Mutating a minibinder against a Marivirga STAS/SEC14 protein

Target, a STAS/SEC14 domain-containing protein from Marivirga: MILIVFQPDPMLLLKRKTLLFTEELNYFKVVSRGERWHFAEVIQNANKIHQAIQKSPYKLVLLDYRETCYHLPQNQTFNLVKVFEIQLSKFKEVKIAVIVSNRSKEIGSFWSSVCRSKGLDCNIYNEVKEGENWLASHFSTY

Starting minibinder: MSKLERMKEIFEEYYNPDDRDPEETVDELYEDAEEDDDDPDEVLESVLLTLETFGPSNPDNAPDRARQIERLRELQ

Modelled complex:
């Protein structure tokens, strides 16, 4: 008898450009996956992330971009920064841990610029645990 | 007339050949919305964000851009 271990279809996972929202006990988690080829995709995702955070009761957010890759022209970098500055600067007292990997180096560089802007309290990490530890230092601030 | 069609009419009414980047991005937003059956309210927010992100390349076009944004916000 052949024992079949059920596993998710890897090809199905690779076909999806997904945002996954998870309410952890003390923070809001966003996992972004997939390739972004057009500026419109970035704008749509930024808007969806903003709407989800705004509708949630959380002030601590983890954005996991480890499985996201941008394929945008380099001359769009300052517009990417402006997109997130416009969207996320509307939040007061929100703290954002951004998680990146080698696949998302461009996104990491982009978020370094966003984190230096007024109105955003954020830090960039290479490991989810590091970002969670930073957020945990604020769990009792409310 | 659908809300998405109304948004397209307003956007086309204020078409500006000097500002090609927002026009191209907005066109893609509309195409994606139709293909994916997106919520028109979310599309409108993305269009407004696009117009706010791309300032007019010619300052003389700033009043038209401001009017375009105002007309789109009236649909909210």
């Amino acid at each position: 008898m052949i024992l079949i271990v059920f596993q998710p279809d890897p090809m199905l996972l690779l076909k999806r450009k997904t945002l996954l929202f998870t309410e952890e006990l003390n923070y809001f988690k966003v996992v972004s996956r997939g390739e972004r080829w057009h500026f419109a995709e970035v704008i749509q995702n930024a808007n969806k992330i903003h709407q989800a955070i705004q509708k949630s009761p959380y002030k601590l957010v983890l954005l996991d971009y480890r499985e996201t890759c941008y394929h945008l022209p380099q001359n769009q970098t300052f517009n990417l920064v402006k997109v997130f500055e416009i969207q996320l600067s509307k939040f007061k007292e929100v703290k954002i841990a951004v998680i990146v990997s080698n696949r998302s180096k461009e996104i990491g560089s982009f978020w370094s610029s966003v984190c230096r802007s007024k109105g955003l309290d954020c830090n960039i990490y290479n490991e989810v645990k590091e970002g969670e530890n930073w957020l945990a230092s604020h769990f009792s601030t409310y | 007339m659908s809300k998405l069609e109304r948004m397209k009419e307003i956007f086309e009414e204020y078409y500006n050949p000097d500002d090609r980047d927002p026009e191209e991005t907005v066109d893609e937003l509309y195409e994606d919305a139709e293909e994916d059956d997106d919520d028109p309210d979310e599309v409108l927010e993305s269009v407004l964000l696009t117009l706010e992100t791309f300032g007019p390349s010619n300052p003389d076009n700033a009043p038209d851009r401001a009017r375009q944004i105002e007309r789109l916000r009236e649909l909210q």

All structures and outcomes were computed rather than measured, with each effect judged by comparing predicted interfaces.

Step 1. The L49E variant's predicted affinity sank far below that of the starting sequence, which remained the working design. In the binder's third helix, L49 had rested against target I43, I86 and Q87, whereas the glutamate variant could not be placed reliably on the target. Burying a charge beside two isoleucines probably cost too much, since they offer nothing to replace the water it gives up.

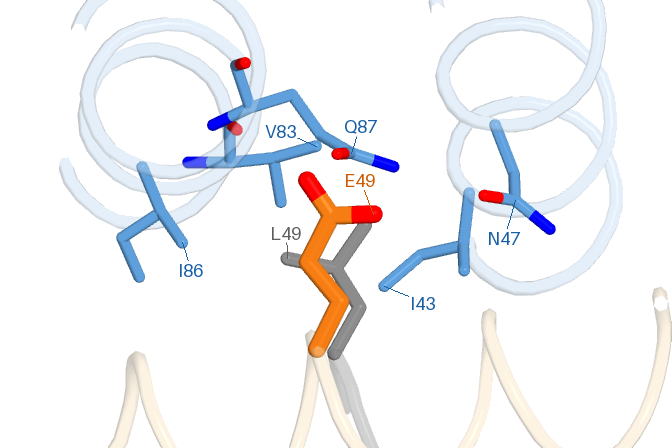
L49E is overlaid on the earlier pose, with the old side chain gray, the new one orange, and target I43, N47, V83, I86 and Q87 blue. In every panel, a dashed line is a polar contact in that particular model; the description keeps to bonds found in a majority of the models.

Step 2. E42L seemed to leave predicted affinity about level, and it was not kept. In helix 3, E42 had made a backbone hydrogen bond with target N47. Leucine instead lay against target N47, K48 and Q51, while binder E45 picked up a backbone bond to N47. Touching more residues brought no clear benefit.

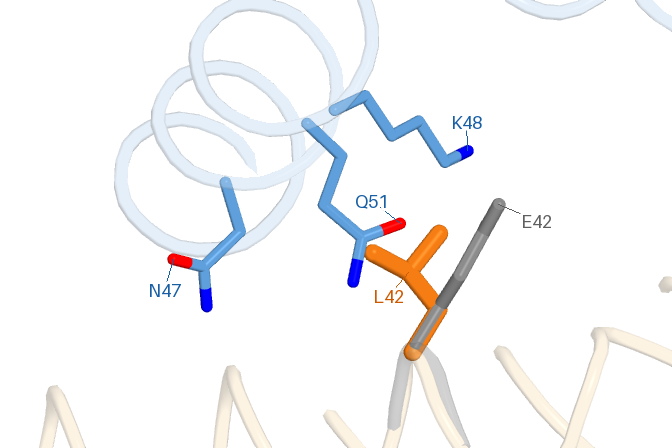
E42L is shown beside target N47, K48 and Q51, with the old binder overlaid on the new pose.

Step 3. In the E42V+T53V variant, modelled recognition of the target was better, and it became the working design. Both mutations lay in helix 3. V42 exchanged the backbone bond for packing against target N47, K48 and Q51. V53 kept threonine's contacts with target N79 and V83 and added packing and a backbone hydrogen bond with K82. Binder D38 gained a hydrogen bond to target Q44 and a salt bridge to K48, and binder E45 bonded to target Q51, while binder L29 and D32 let go of Q44. Neither valine could be credited alone.

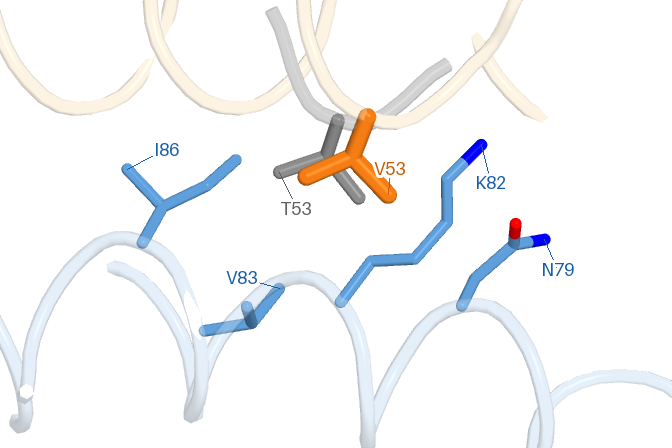
T53V is shown with target N79, K82, V83 and I86.

Step 4. The computed affinity of E45H+T50L fell far below the working design's, so the pair was dropped. In helix 3, H45 lost glutamate's hydrogen bond to target Q51 and only grazed N47, although binder D39 took up a bond to Q51. L50 pressed against target I43, which threonine had scarcely reached. Losing the glutamate, crowding at position 50, or both could have been responsible.

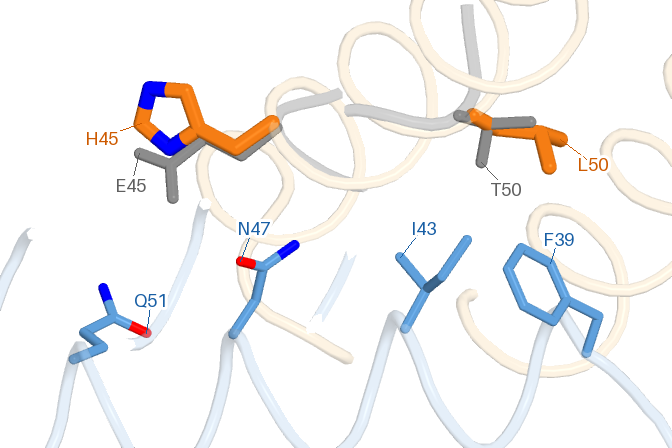
E45H+T50L is shown with target F39, I43, N47 and Q51.

Step 5. E52P+F54L appeared to diminish predicted affinity sharply and was discarded. Binder E52, in helix 3, had leaned on target I86, and F54, in the following loop, on target F39, Q76 and N79. The variant had no dependable binding arrangement. Proline lacks the backbone hydrogen that a helix uses for bonding, and leucine lacks phenylalanine's broad ring, so either mutation might have done the damage.

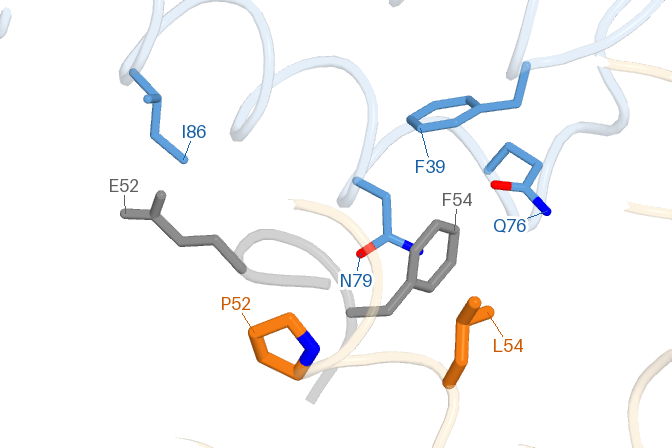
E52P+F54L is overlaid on the earlier pose beside target F39, Q76, N79 and I86.

Step 6. With D21Q, predicted recognition of the target was better, and the mutation joined the working design. In helix 2, aspartate had only brushed target Q76, and glutamine only brushed Q76 and N79. These faint contacts did not explain the gain, though removing a charge from a very acidic binder may have contributed.

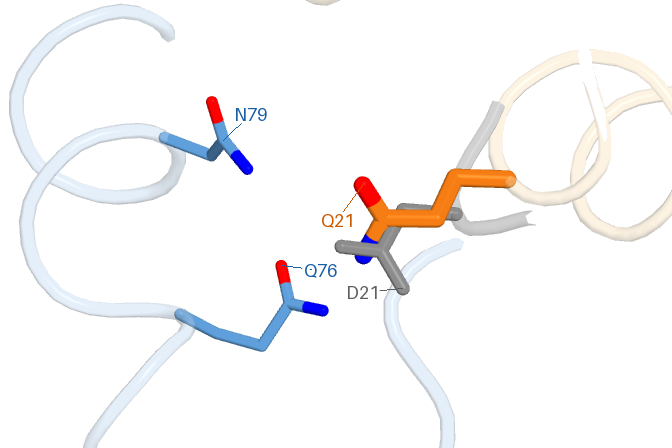
D21Q is shown near target Q76 and N79.

Step 7. The L49M variant's expected affinity rose above the working design's, and methionine was carried forward. This helix 3 position kept its contacts with target I43 and I86 and exchanged Q87 for V83. Elsewhere, binder D39 gained a salt bridge to target K55. Flexible, nonpolar methionine plausibly fitted the hydrophobic patch better than leucine, a reading consistent with glutamate's poor showing there.

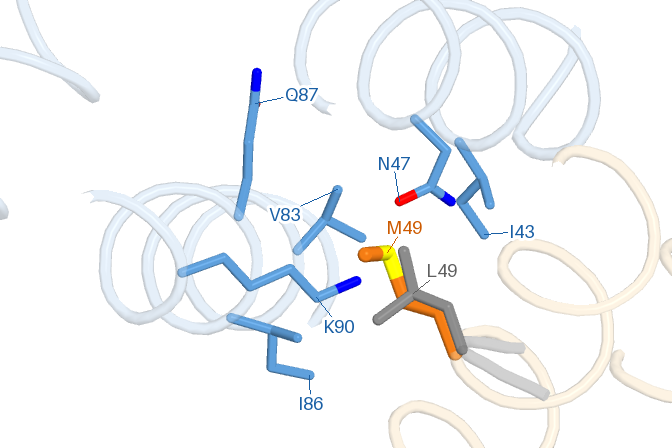
L49M is shown among target I43, N47, V83, I86, Q87 and K90.

Step 8. L29V seemed to reduce modelled affinity, so leucine stayed. In helix 2, L29 had sat against target A40. Valine touched both A40 and Q44, but binder S46 lost its hydrogen bond and packing with Q44. The new contact apparently did not repay the disturbance to its neighbor.

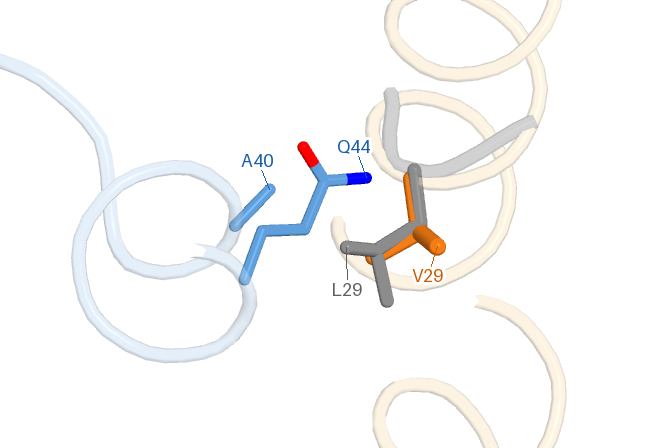
L29V is shown with target A40 and Q44.

Step 9. In the E35W+S46I variant, computed recognition was much poorer, and neither mutation was kept. Position 35, in helix 2, had no lasting target contact with either side chain. In helix 3, S46 had hydrogen-bonded to target Q44 and N47, whereas isoleucine, lacking a hydroxyl, merely rested on N47. Binder M49 gained contact with target A46, but binder D38 and D39 lost their links to target Q44, K48 and K55. The contacts cast suspicion on S46I without isolating it.

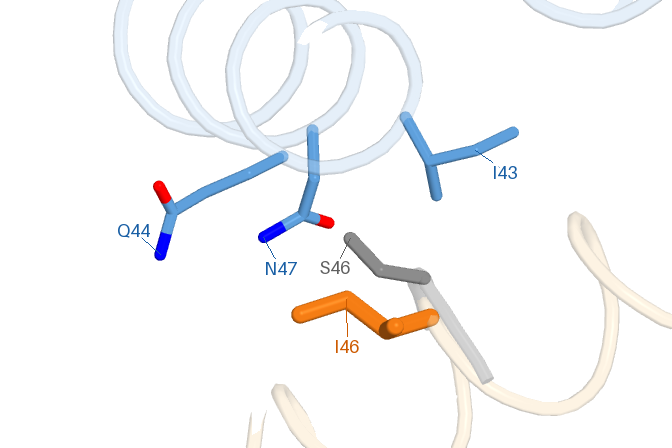
S46I is shown with target I43, Q44 and N47.

Step 10. The D39S variant's predicted affinity dropped below the working design's, and aspartate was retained. From the loop before helix 3, D39 had formed a salt bridge with target K55, while neutral serine found no stable partner. Binder V42 and V53 gained contacts with target Q44 and F39, respectively, and binder S46 stopped packing against Q44. The charge pair was probably worth more than the rearranged packing.

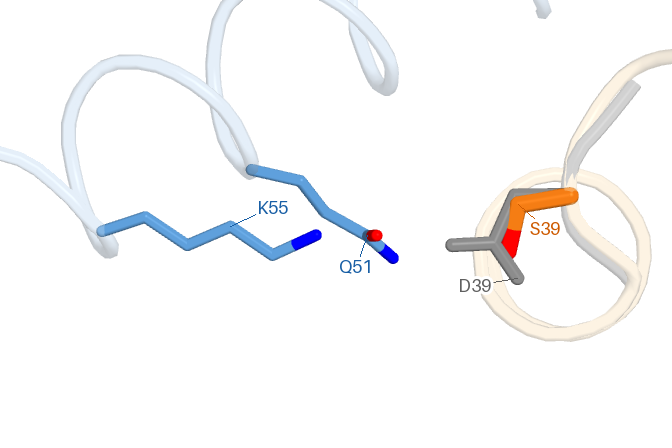
D39S is shown with target Q51 and K55.

Step 11. E45H on its own appeared to weaken modelled affinity greatly and was rejected. By this stage E45, in helix 3, lay against target N47, hydrogen-bonded to H50 and formed a salt bridge with K90. Histidine only skimmed N47, and the bridge from binder D39 to target K55 also vanished. A mostly neutral ring presumably could not replace the carboxylate, which suggested that E45H could have sufficed for the loss in step 4.

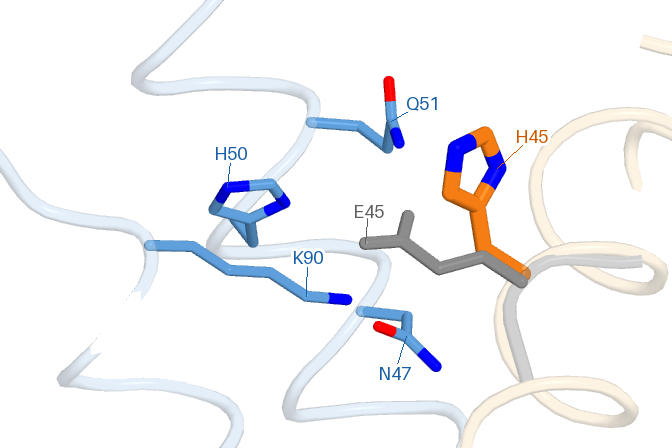
E45H is shown with target N47, H50, Q51 and K90.

Step 12. In the R71E variant, predicted recognition was essentially intact, and the working design stayed as it was. Neither side chain at this helix 4 position made sustained contact with the target, which probably explained why even a charge reversal mattered so little.

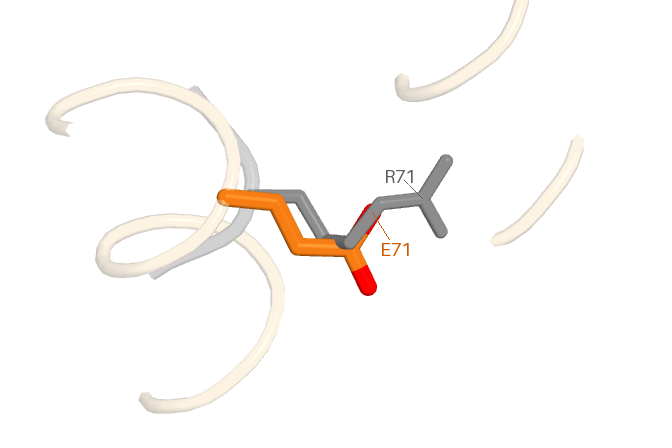
R71E is shown with no target residue close enough to draw.

Step 13. The T50I variant's computed affinity sank far beneath the working design's, so threonine stayed. In helix 3, T50 had hardly touched target I43, whereas isoleucine packed against it. That added hydrophobic contact did not explain the loss. A larger side chain may have disturbed the seating of the helix, as leucine might also have done in step 4.

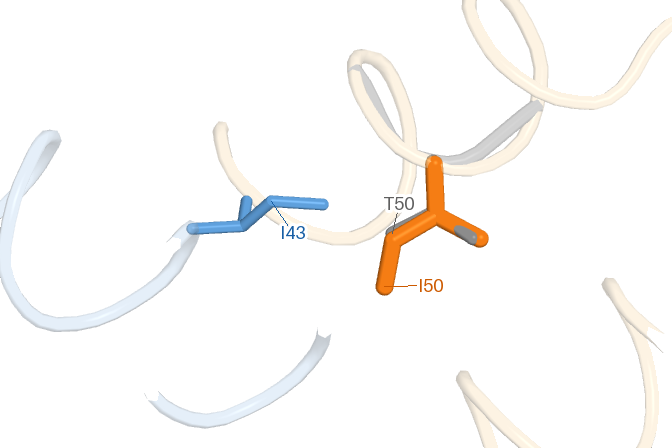
T50I is shown beside target I43.

Step 14. S46Q seemed to lower predicted affinity and was set aside. In helix 3, glutamine kept a hydrogen bond to target N47 and packed against I43, Q44 and N47, but lost serine's bond to Q44. Binder D32 and E45 gained bonds to target Q44 and N47, respectively, while binder D38 and D39 lost their links to target Q44, K48 and K55. The same links had broken in step 9, suggesting that bulk at position 46 displaced the acidic loop.

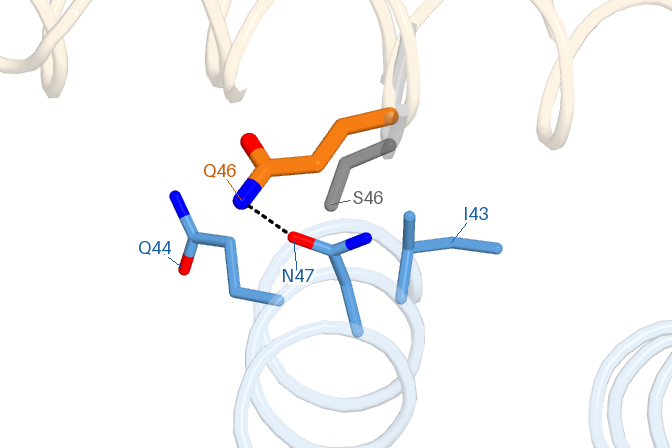
S46Q is shown with target I43, Q44 and N47.

Step 15. With T25F, modelled recognition of the target was far poorer, and the mutation was dropped. In helix 2, T25 had nestled against target F39 and A40, but phenylalanine made only glancing contact with those residues and Q76. The ring was probably too large for a spot where the two proteins approached closely.

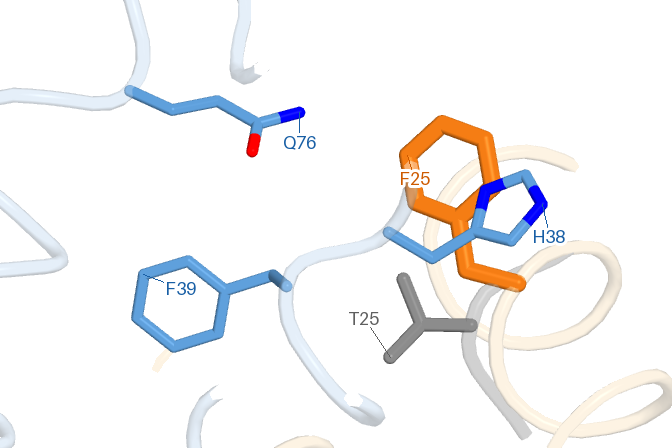
T25F is shown near target H38, F39 and Q76, with the old binder overlaid on the new pose.

Step 16. The expected affinity of D41T+V53Q fell far below the working design's, and both helix 3 mutations were discarded. Position 41 scarcely reached target Q51 before or after. V53 had fitted against target N79, K82 and V83, whereas glutamine lay against I86 instead. Binder D39 lost its salt bridge, and binder S46 and M49 lost packing with target Q44 and I43, respectively. The longer, polar Q53 was the likelier cause, though it was not tested alone.

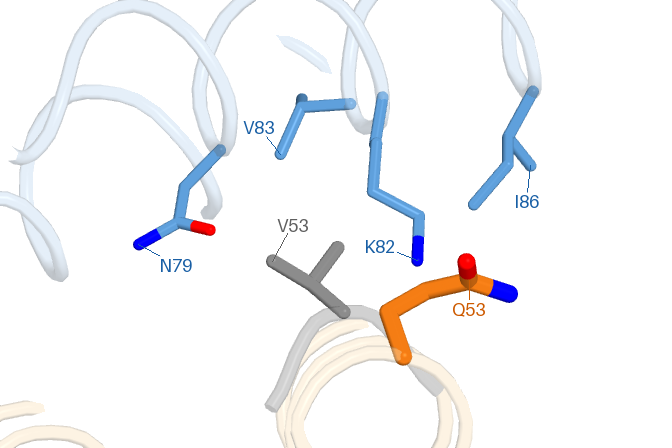
V53Q is shown with target N79, K82, V83 and I86.

Step 17. P17A appeared to cut predicted affinity severely, so proline was retained. Neither residue at this binder loop position held a contact with the target, leaving the result unexplained by the interface. Proline restricts the backbone and may have helped to position the following helix.

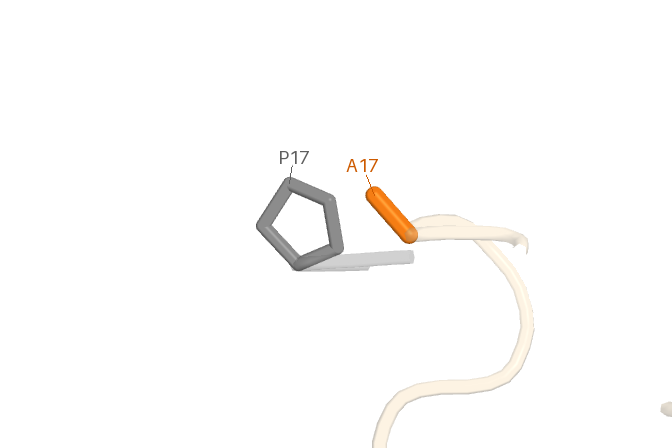
P17A is shown with no target residue near enough to draw.

Step 18. In the V42L variant, computed recognition was much poorer, and valine stayed. Both side chains in helix 3 met target N47, K48 and Q51. With leucine, however, binder D39 lost its bridge to target K55, binder E45 its bond to target H50, and binder E52 its packing on target I86. Binder M49 reached target Q87, and binder D32 gained a bridge to target K17 but approached the like charge of target E41. Since leucine had been about as good as glutamate in step 2, its extra length probably conflicted with the arrangement that had developed since.

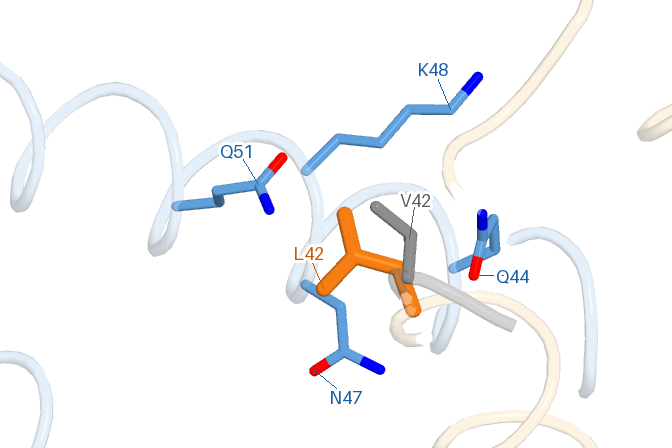
V42L is shown with target Q44, N47, K48 and Q51.

The best design overall carried D21Q+E42V+L49M+T53V, had a confidently modelled interface, and was predicted to bind far better than the start: MSKLERMKEIFEEYYNPDDRQPEETVDELYEDAEEDDDDPDVVLESVLMTLEVFGPSNPDNAPDRARQIERLRELQ

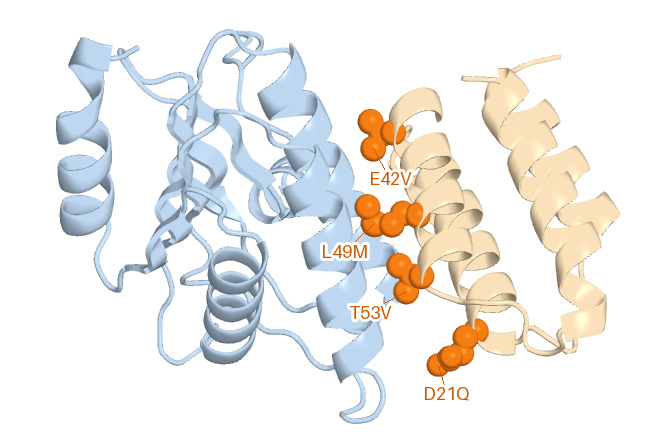
The final complex is shown with the target pale blue, the binder pale orange, and the side chains of D21Q+E42V+L49M+T53V as orange spheres.

Taken together, the predictions favored a binder whose third helix laid nonpolar side chains on the target's hydrophobic patch. Flexible M49 covered target I43, V83 and I86, and compact V53 met target N79, K82 and V83. Beside them, binder E52 rested on target I86 and binder F54 on target F39 and N79. Helix 2 added a small T25, along with E28 and L29, around target A40.

Against the target's polar, lysine-bearing surface, the predictions favored acidic partners: binder D38 for target Q44 and K48, binder D39 for target K55, and binder E45 for target H50 and K90. These links seemed to depend on small neighbors, with valine at binder position 42 and serine at 46, the latter bonding to target Q44 and N47. Binder Q21 and P17 were also preferred, for reasons the contacts did not reveal.

The predictions argued against a negative charge at binder position 49, removal of the acids at 39 and 45, shortening of L29, and added bulk at 25, 42, 46 or 50. Variants with proline at 52 plus leucine at 54, or with glutamine at 53, also fared poorly, though these mutations were tested only in pairs. An extra local contact did not pay when it came at the expense of the surrounding hydrogen bonds and salt bridges.